Mutations in a minibinder against echidna interferon beta

The target is interferon beta from Tachyglossus aculeatus aculeatus.

Target sequence: QSYLELYSHQWLNNWKSLHLLNELDGQFPLHCLKESMNFKLPAEMLHPHQFQQENATEAIHDLLQQIFNIFSRNHSQTGWDEAIVEKFLHGVHQEMVWLELFLEEEMGWENSTLRRDISLHIKSYFKRMMDYLKGRNYSSCAWEVIRMETKRSCLVIYRLTRKLKK

Starting binder sequence: MLSKKEKEELMEKAQIKAIKDYLKVNGGKVDPDNKEDKDTVYNVSRYTLIDIAKGEVDDNEEILKFFNKKWKELSKKLQ

Modelled complex:
């Protein structure tokens, strides 16, 4: 399997995931405005020139794994359509499966190229999001903030996915 | 591909909408020197920009620089 095939698969599913996040709710609700938060997305994620195909693949997988983990539970207060949440999680999981197969076939797990500090910064970013949800008792407004931040994370994944094309 | 002018128009539009939305929930007031007001409006403007730019304006440094450049002008003008 080539990076071009991986790129094509991931690109389509990145679009589907963003669409499903929009379907959960429309615009960010006015009554939630003062609960907005800066989760300090890691700077290296905003400047993808330091990524090559191999470590971009690993970074995308790390991001998707964290997104899957956050959305897997504790969203019952949102009133979101569970069928849409299930479709979103399924799409994220499908992306992860393709990336895992590619990483196993082309690189081997023991040959990780992603810097440890970048991996830790991704984990810390998502921990801030999860701590925020927990601290707000998984409220509907807190979830709306997380939904918007996850859209931002999906855009980061989109930019990293473009590295696979090269 | 968006030109620099087009990106700046979207960033300004997002900031204007964010200020107007904040005024609605903050008693018709925004204080340009208040950190909480500024931070909230900035976060809301980023959310708005995601939607209206469809992901084509995503450079955090560029967005923050533009926001800071226009912040006092727009917050005073729109009150």
């Amino acid at each position: 399997q080539s990076y071009l095939e991986l790129y094509s698969h991931q690109w389509l599913n990145n679009w589907k995931s963003l669409h499903l996040l929009n379907e959960l709710d429309g615009q960010f609700p006015l009554h939630c405005l003062k609960e907005s938060m800066n989760f300090k997305l890691p700077a290296e994620m905003l400047h993808p020139h330091q990524f090559q195909q191999e470590n971009a693949t690993e970074a995308i997988h790390d991001l998707l794994q964290q997104i899957f983990n956050i959305f897997s539970r504790n969203h019952s207060q949102t009133g979101w359509d569970e069928a849409i949440v299930e479709k979103f999680l399924h799409g994220v999981h499908q992306e992860m499966v393709w990336l895992e197969l590619f990483l196993e076939e082309e690189m081997g797990w023991e040959n990780s190229t992603l810097r440890r500090d970048i991996s830790l910064h991704i984990k810390s970013y998502f921990k801030r999001m999860m701590d925020y949800l927990k601290g707000r008792n998984y409220s509907s407004c807190a979830w709306e903030v997380i939904r918007m931040e996850t859209k931002r994370s999906c855009l980061v994944i989109y930019r990293l996915t473009r590295k696979l094309k090269k | 591909m968006l030109s620099k002018k087009e990106k700046e128009e979207l960033m300004e539009k997002a900031q204007i909408k964010a200020i107007k939305d904040y005024l609605k929930v903050n008693g018709g007031k925004v204080d340009p020197d208040n950190k909480e007001d500024k931070d909230t409006v900035y976060n809301v403007s980023r959310y708005t920009l995601i939607d209206i730019a469809k992901g084509e304006v995503d450079d955090n440094e560029e967005i923050l620089k533009f926001f800071n450049k226009k912040w006092k002008e727009l917050s005073k003008k729109l009150q």

All structures and outcomes here are computed predictions, and none has been checked by experiment.

1. When Y22D is modeled, the complex with the target is destabilized. Tyr22, in the binder's first helix, lies against target Lys34, whereas the aspartate variant cannot be placed reliably on the target. The ring probably offers the lysine's long side chain a surface that a short acid cannot replace, despite its complementary charge.

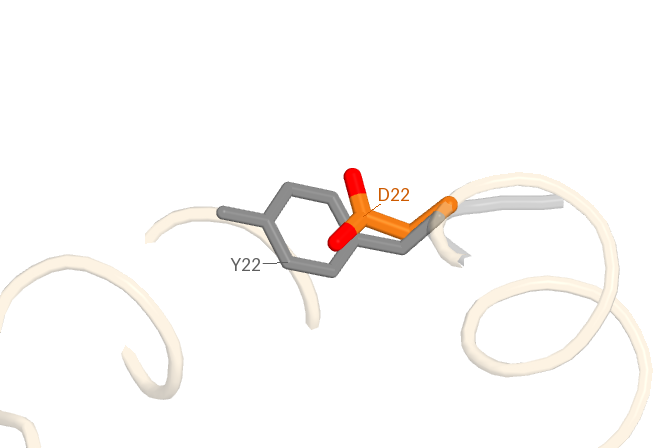
Y22D, with the old side chain gray and the new one orange; target residues, blue in close-ups, are too distant to appear here. The close-ups each come from a single predicted structure, whose polar contacts are dashed; some don't hold up in repeat predictions, and the text doesn't count them.

2. The R46Y variant is predicted to keep roughly the affinity of the running best, still the starting design. Arg46, in the binder's second helix, sits near the like charge of target Arg152, and tyrosine replaces that repulsion with packing. However, binder Asp58 loses its salt bridge to target Arg159, and binder Asn60 its hydrogen bond to Arg152, so gains and losses may cancel. The mutation is not kept.

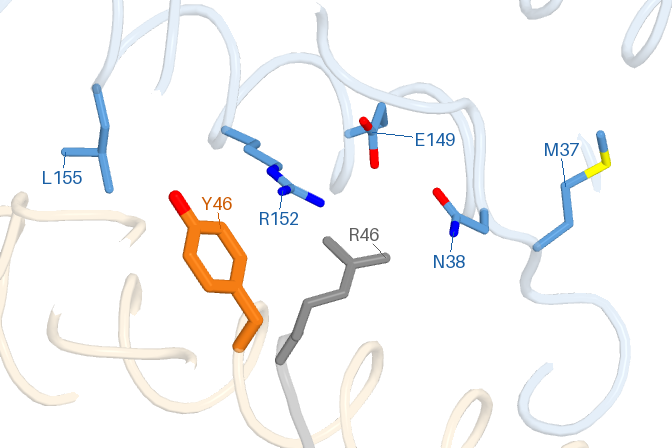
R46Y beside target Met37, Asn38, Glu149, Arg152 and Leu155.

3. Y47S seems, in the model, to hurt binding. Binder Tyr47 reaches from the second helix to target Phe28, Ser36 and Met148, and with serine no dependable binding arrangement emerges. A small polar side chain presumably leaves this largely hydrophobic patch uncovered.

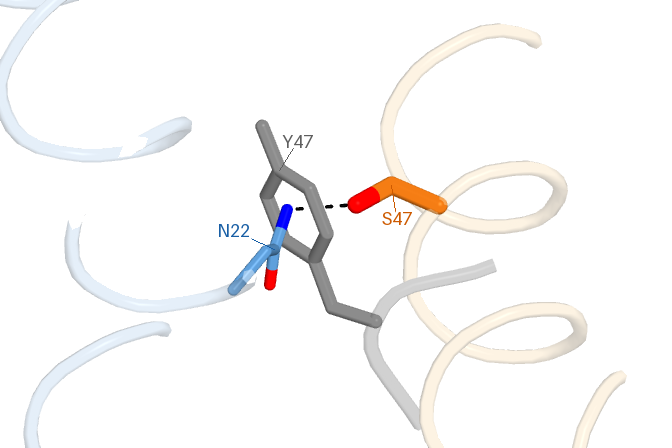
Y47S, with the old binder laid onto the new pose and target Asn22 drawn.

4. What K54M does to predicted binding, relative to the running best, is improve it greatly. Lys54, in a binder loop, has no consistent partner, while methionine rests against target Trp15. A flexible nonpolar side chain suits an indole ring, and this added contact plausibly explains the gain. The candidate becomes the running best.

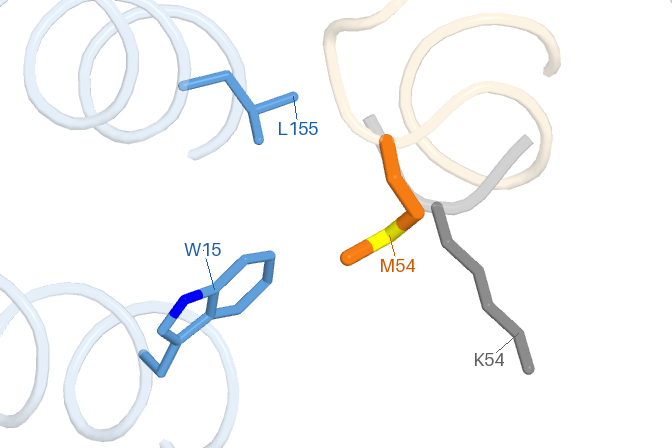
K54M beside target Trp15 and Leu155.

5. The D21R/V44I variant is likely to bind the target less avidly than the running best. Binder Arg21 keeps the aspartate's contact with target Leu30 and adds hydrogen bonds to target Gln27 and the Phe28 backbone. Binder Ile44 touches target Leu30 as well as valine's partner, Leu33. The binder shifts, however, and its Tyr22 packing and Asn26 hydrogen bond to target Lys34 disappear. Those losses may outweigh the additions, though neither mutation can be blamed alone.

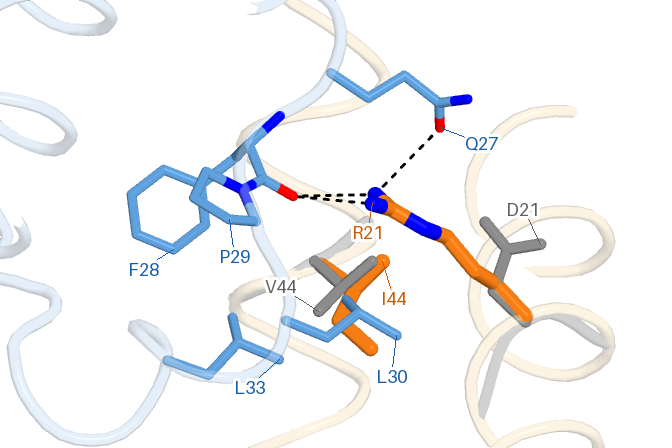
D21R/V44I, with the old binder laid onto the new pose, near target Gln27, Phe28, Pro29, Leu30 and Leu33.

6. Modeling N60I gives a less stable complex. Asn60, in the binder's third helix, contacts target Leu46, and isoleucine retains that contact while also meeting target Arg152. Elsewhere, binder Met54 leaves target Trp15 and binder Val25 leaves target Leu30. The cost may come from these distant losses more than from the nonpolar side chain itself.

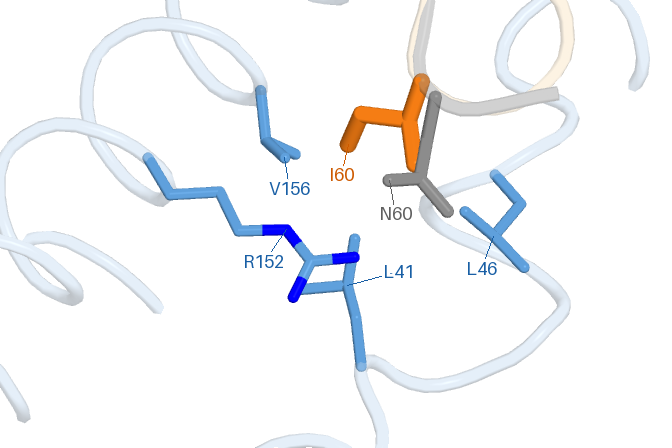
N60I, with the old binder laid onto the new pose, near target Leu41, Leu46, Arg152 and Val156.

7. The D51H/M54T variant is expected to lose much of its affinity for the target. Binder Asp51 forms a salt bridge with target Lys151, which histidine only grazes. Binder Thr54 gives up methionine's contact with target Trp15 and merely brushes target Leu155. A charge pair and a hydrophobic contact vanish together, so their shares of the loss cannot be separated.

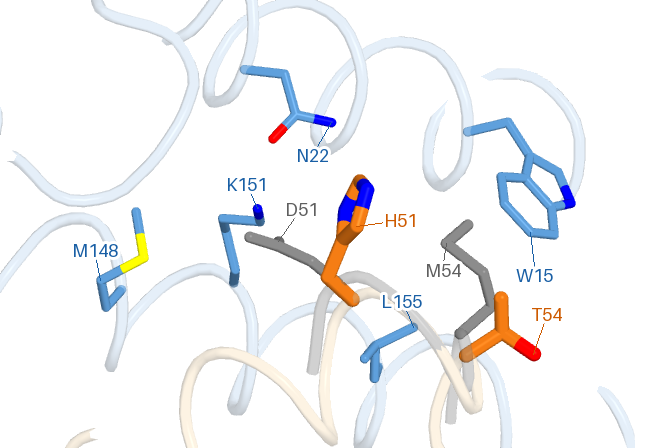
D51H/M54T with target Trp15, Asn22, Met148, Lys151 and Leu155.

8. N43T appears to hurt modeled binding severely. Asn43, in the binder's second helix, lies against target loop residues Ser36 and Met37, but threonine reaches only Ser36. Binder Tyr47 also loses its hydrogen bond to the Met37 backbone, and binder Met54 parts from target Trp15. The shorter, branched side chain may seat the helix differently against the loop.

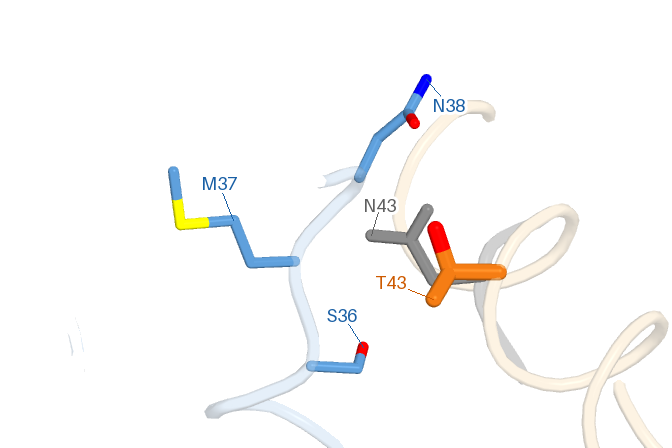
N43T beside target Ser36, Met37 and Asn38.

9. The effect of N60E on computed binding, relative to the running best, is a slight improvement. Binder Glu60 preserves asparagine's contact with target Leu46 and adds a salt bridge to target Arg152. Its length and negative charge seem to serve both neighbors. The mutation is carried forward alongside K54M.

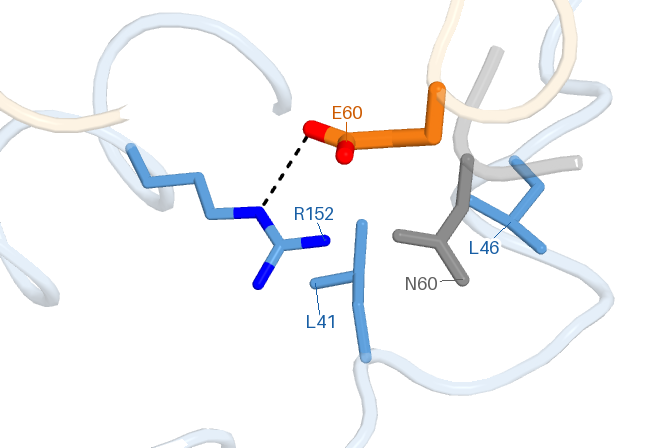
N60E beside target Leu41, Leu46 and Arg152.

10. The D58L/E60L variant is predicted to bind about as well as the running best. The binder loses its salt bridges to target Arg159 and Arg152, but each leucine still lies against the corresponding arginine. Binder Leu58 also reaches target Leu155, and binder Leu60 stays on target Leu46. Nonpolar packing may compensate for the missing charge pairs. The running best keeps both acids.

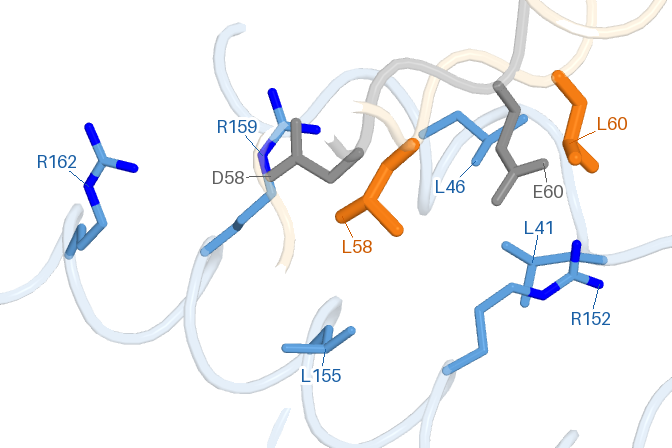
D58L/E60L with target Leu46, Arg152, Leu155 and Arg159 among the residues drawn.

11. When E36K/S45M is modeled, the complex is slightly stabilized. Both positions lie in the binder's second helix, and neither makes lasting contact with the target before or after. Binder Ile50 gains contact with target Met148, while binder Asp58 loses its packing against target Arg159. These contacts do not clearly explain the gain or assign it to either mutation. Both join the running best.

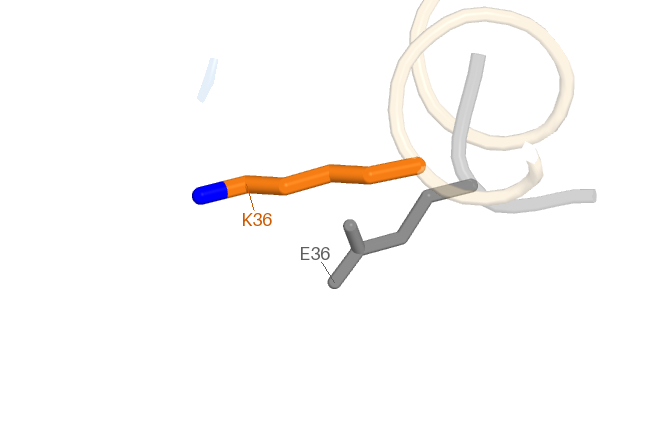
E36K, with no target residue near enough to be drawn.

12. The T40N variant is expected to retain about the affinity of the running best. Thr40, in the binder's second helix, only skims target Leu33, Lys34 and Ser36. Asparagine settles against Leu33 and hydrogen-bonds to Ser36, but the new bond may simply repay the cost of displacing water. Threonine stays.

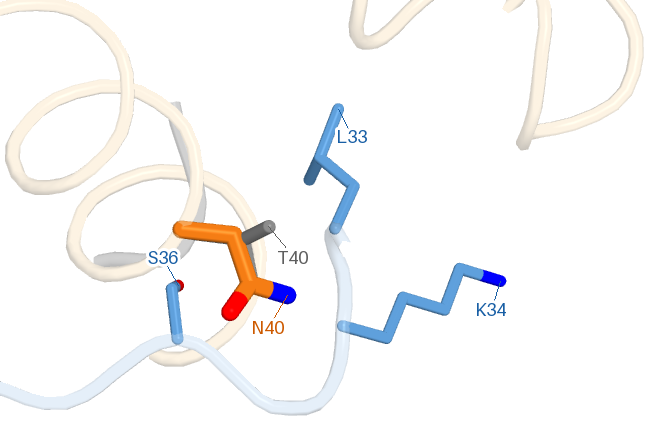
T40N beside target Leu33, Lys34 and Ser36.

13. D51L seems to weaken predicted binding sharply. Binder Asp51 loses its salt bridge to target Lys151, and the leucine lies against target Gly26 and Gln27 instead. Binder Asn43 and Arg46 also lose contacts with the target loop at Met37 and Asn38. This single mutation suggests that the charge pair helps hold the second helix in place, consistent with the result for D51H/M54T.

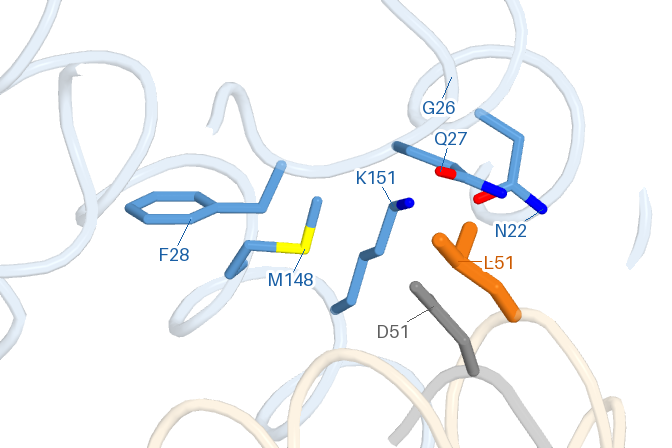
D51L with target Asn22, Gly26, Gln27, Phe28, Met148 and Lys151.

14. What V44L does to modeled binding, relative to the running best, is reduce it. Val44, in the binder's second helix, touches target Leu33, and leucine extends to target Leu30 too. Meanwhile binder Val25, Asn26 and Asn43 lose packing against target Leu33, Lys34 and Met37, respectively. Extra bulk here may displace neighboring contacts, which would also fit the candidate containing V44I.

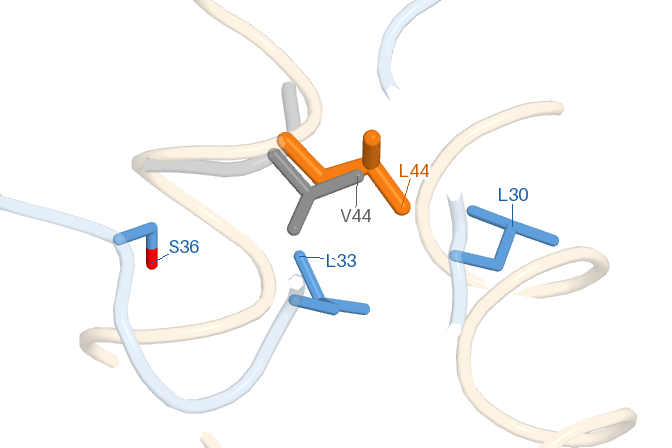
V44L beside target Leu30, Leu33 and Ser36.

15. The N26D variant is predicted to bind less avidly than the running best. Asn26, in a binder loop, lies against target Lys34 and hydrogen-bonds to it, and aspartate turns that bond into a salt bridge. However, binder Lys36 now sits close to the same lysine, and binder Ile50 loses target Met148. Repulsion and lost packing may outweigh the new charge pair, and asparagine is retained.

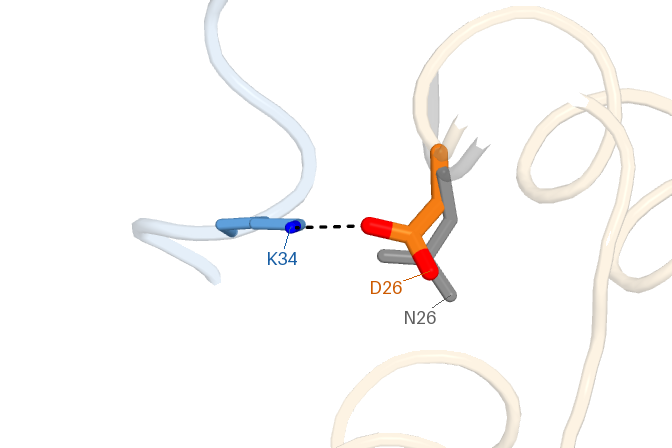
N26D beside target Lys34.

The best design overall is candidate 11, which carries E36K/S45M/K54M/N60E. It is predicted to bind far better than the starting design, and its interface is modeled with confidence.

Final binder sequence: MLSKKEKEELMEKAQIKAIKDYLKVNGGKVDPDNKKDKDTVYNVMRYTLIDIAMGEVDDEEEILKFFNKKWKELSKKLQ

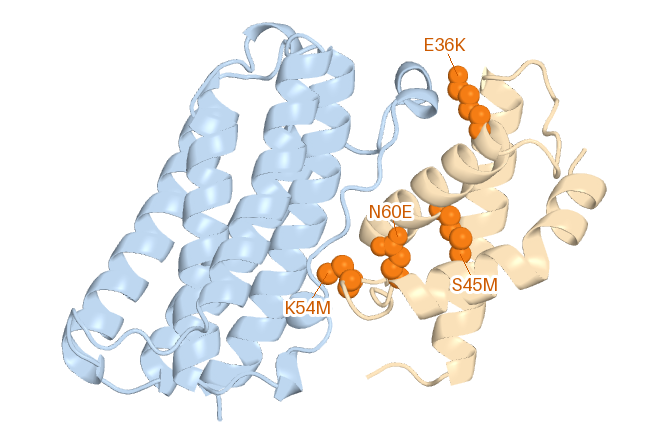
The final complex, with the target pale blue, the binder pale orange and side chains that differ from the start shown as orange spheres.

The predictions favor a binder whose second helix carries the center of the interface. That means aromatic Tyr47 against target Phe28 and Met148, Asn43 along target Ser36 and Met37, compact Val44 on target Leu33, and acidic Asp51 paired with target Lys151. Around target Lys34, they favor the ring of binder Tyr22 and the neutral amide of binder Asn26. The largest gain comes from a long nonpolar side chain, methionine, at binder position 54 against target Trp15.

Acids at binder positions 58 and 60 suit target Arg159 and Arg152, although a pair of leucines does about as well. Binder Lys36 and Met45 are slightly favored as a pair, and positions 40 and 46 tolerate the replacements tried. The predictions argue against shrinking Tyr22 or Tyr47, removing the charge at 51, enlarging Val44, or introducing N43T, N26D or N60I alone. An added contact often fails to help when established ones are lost elsewhere.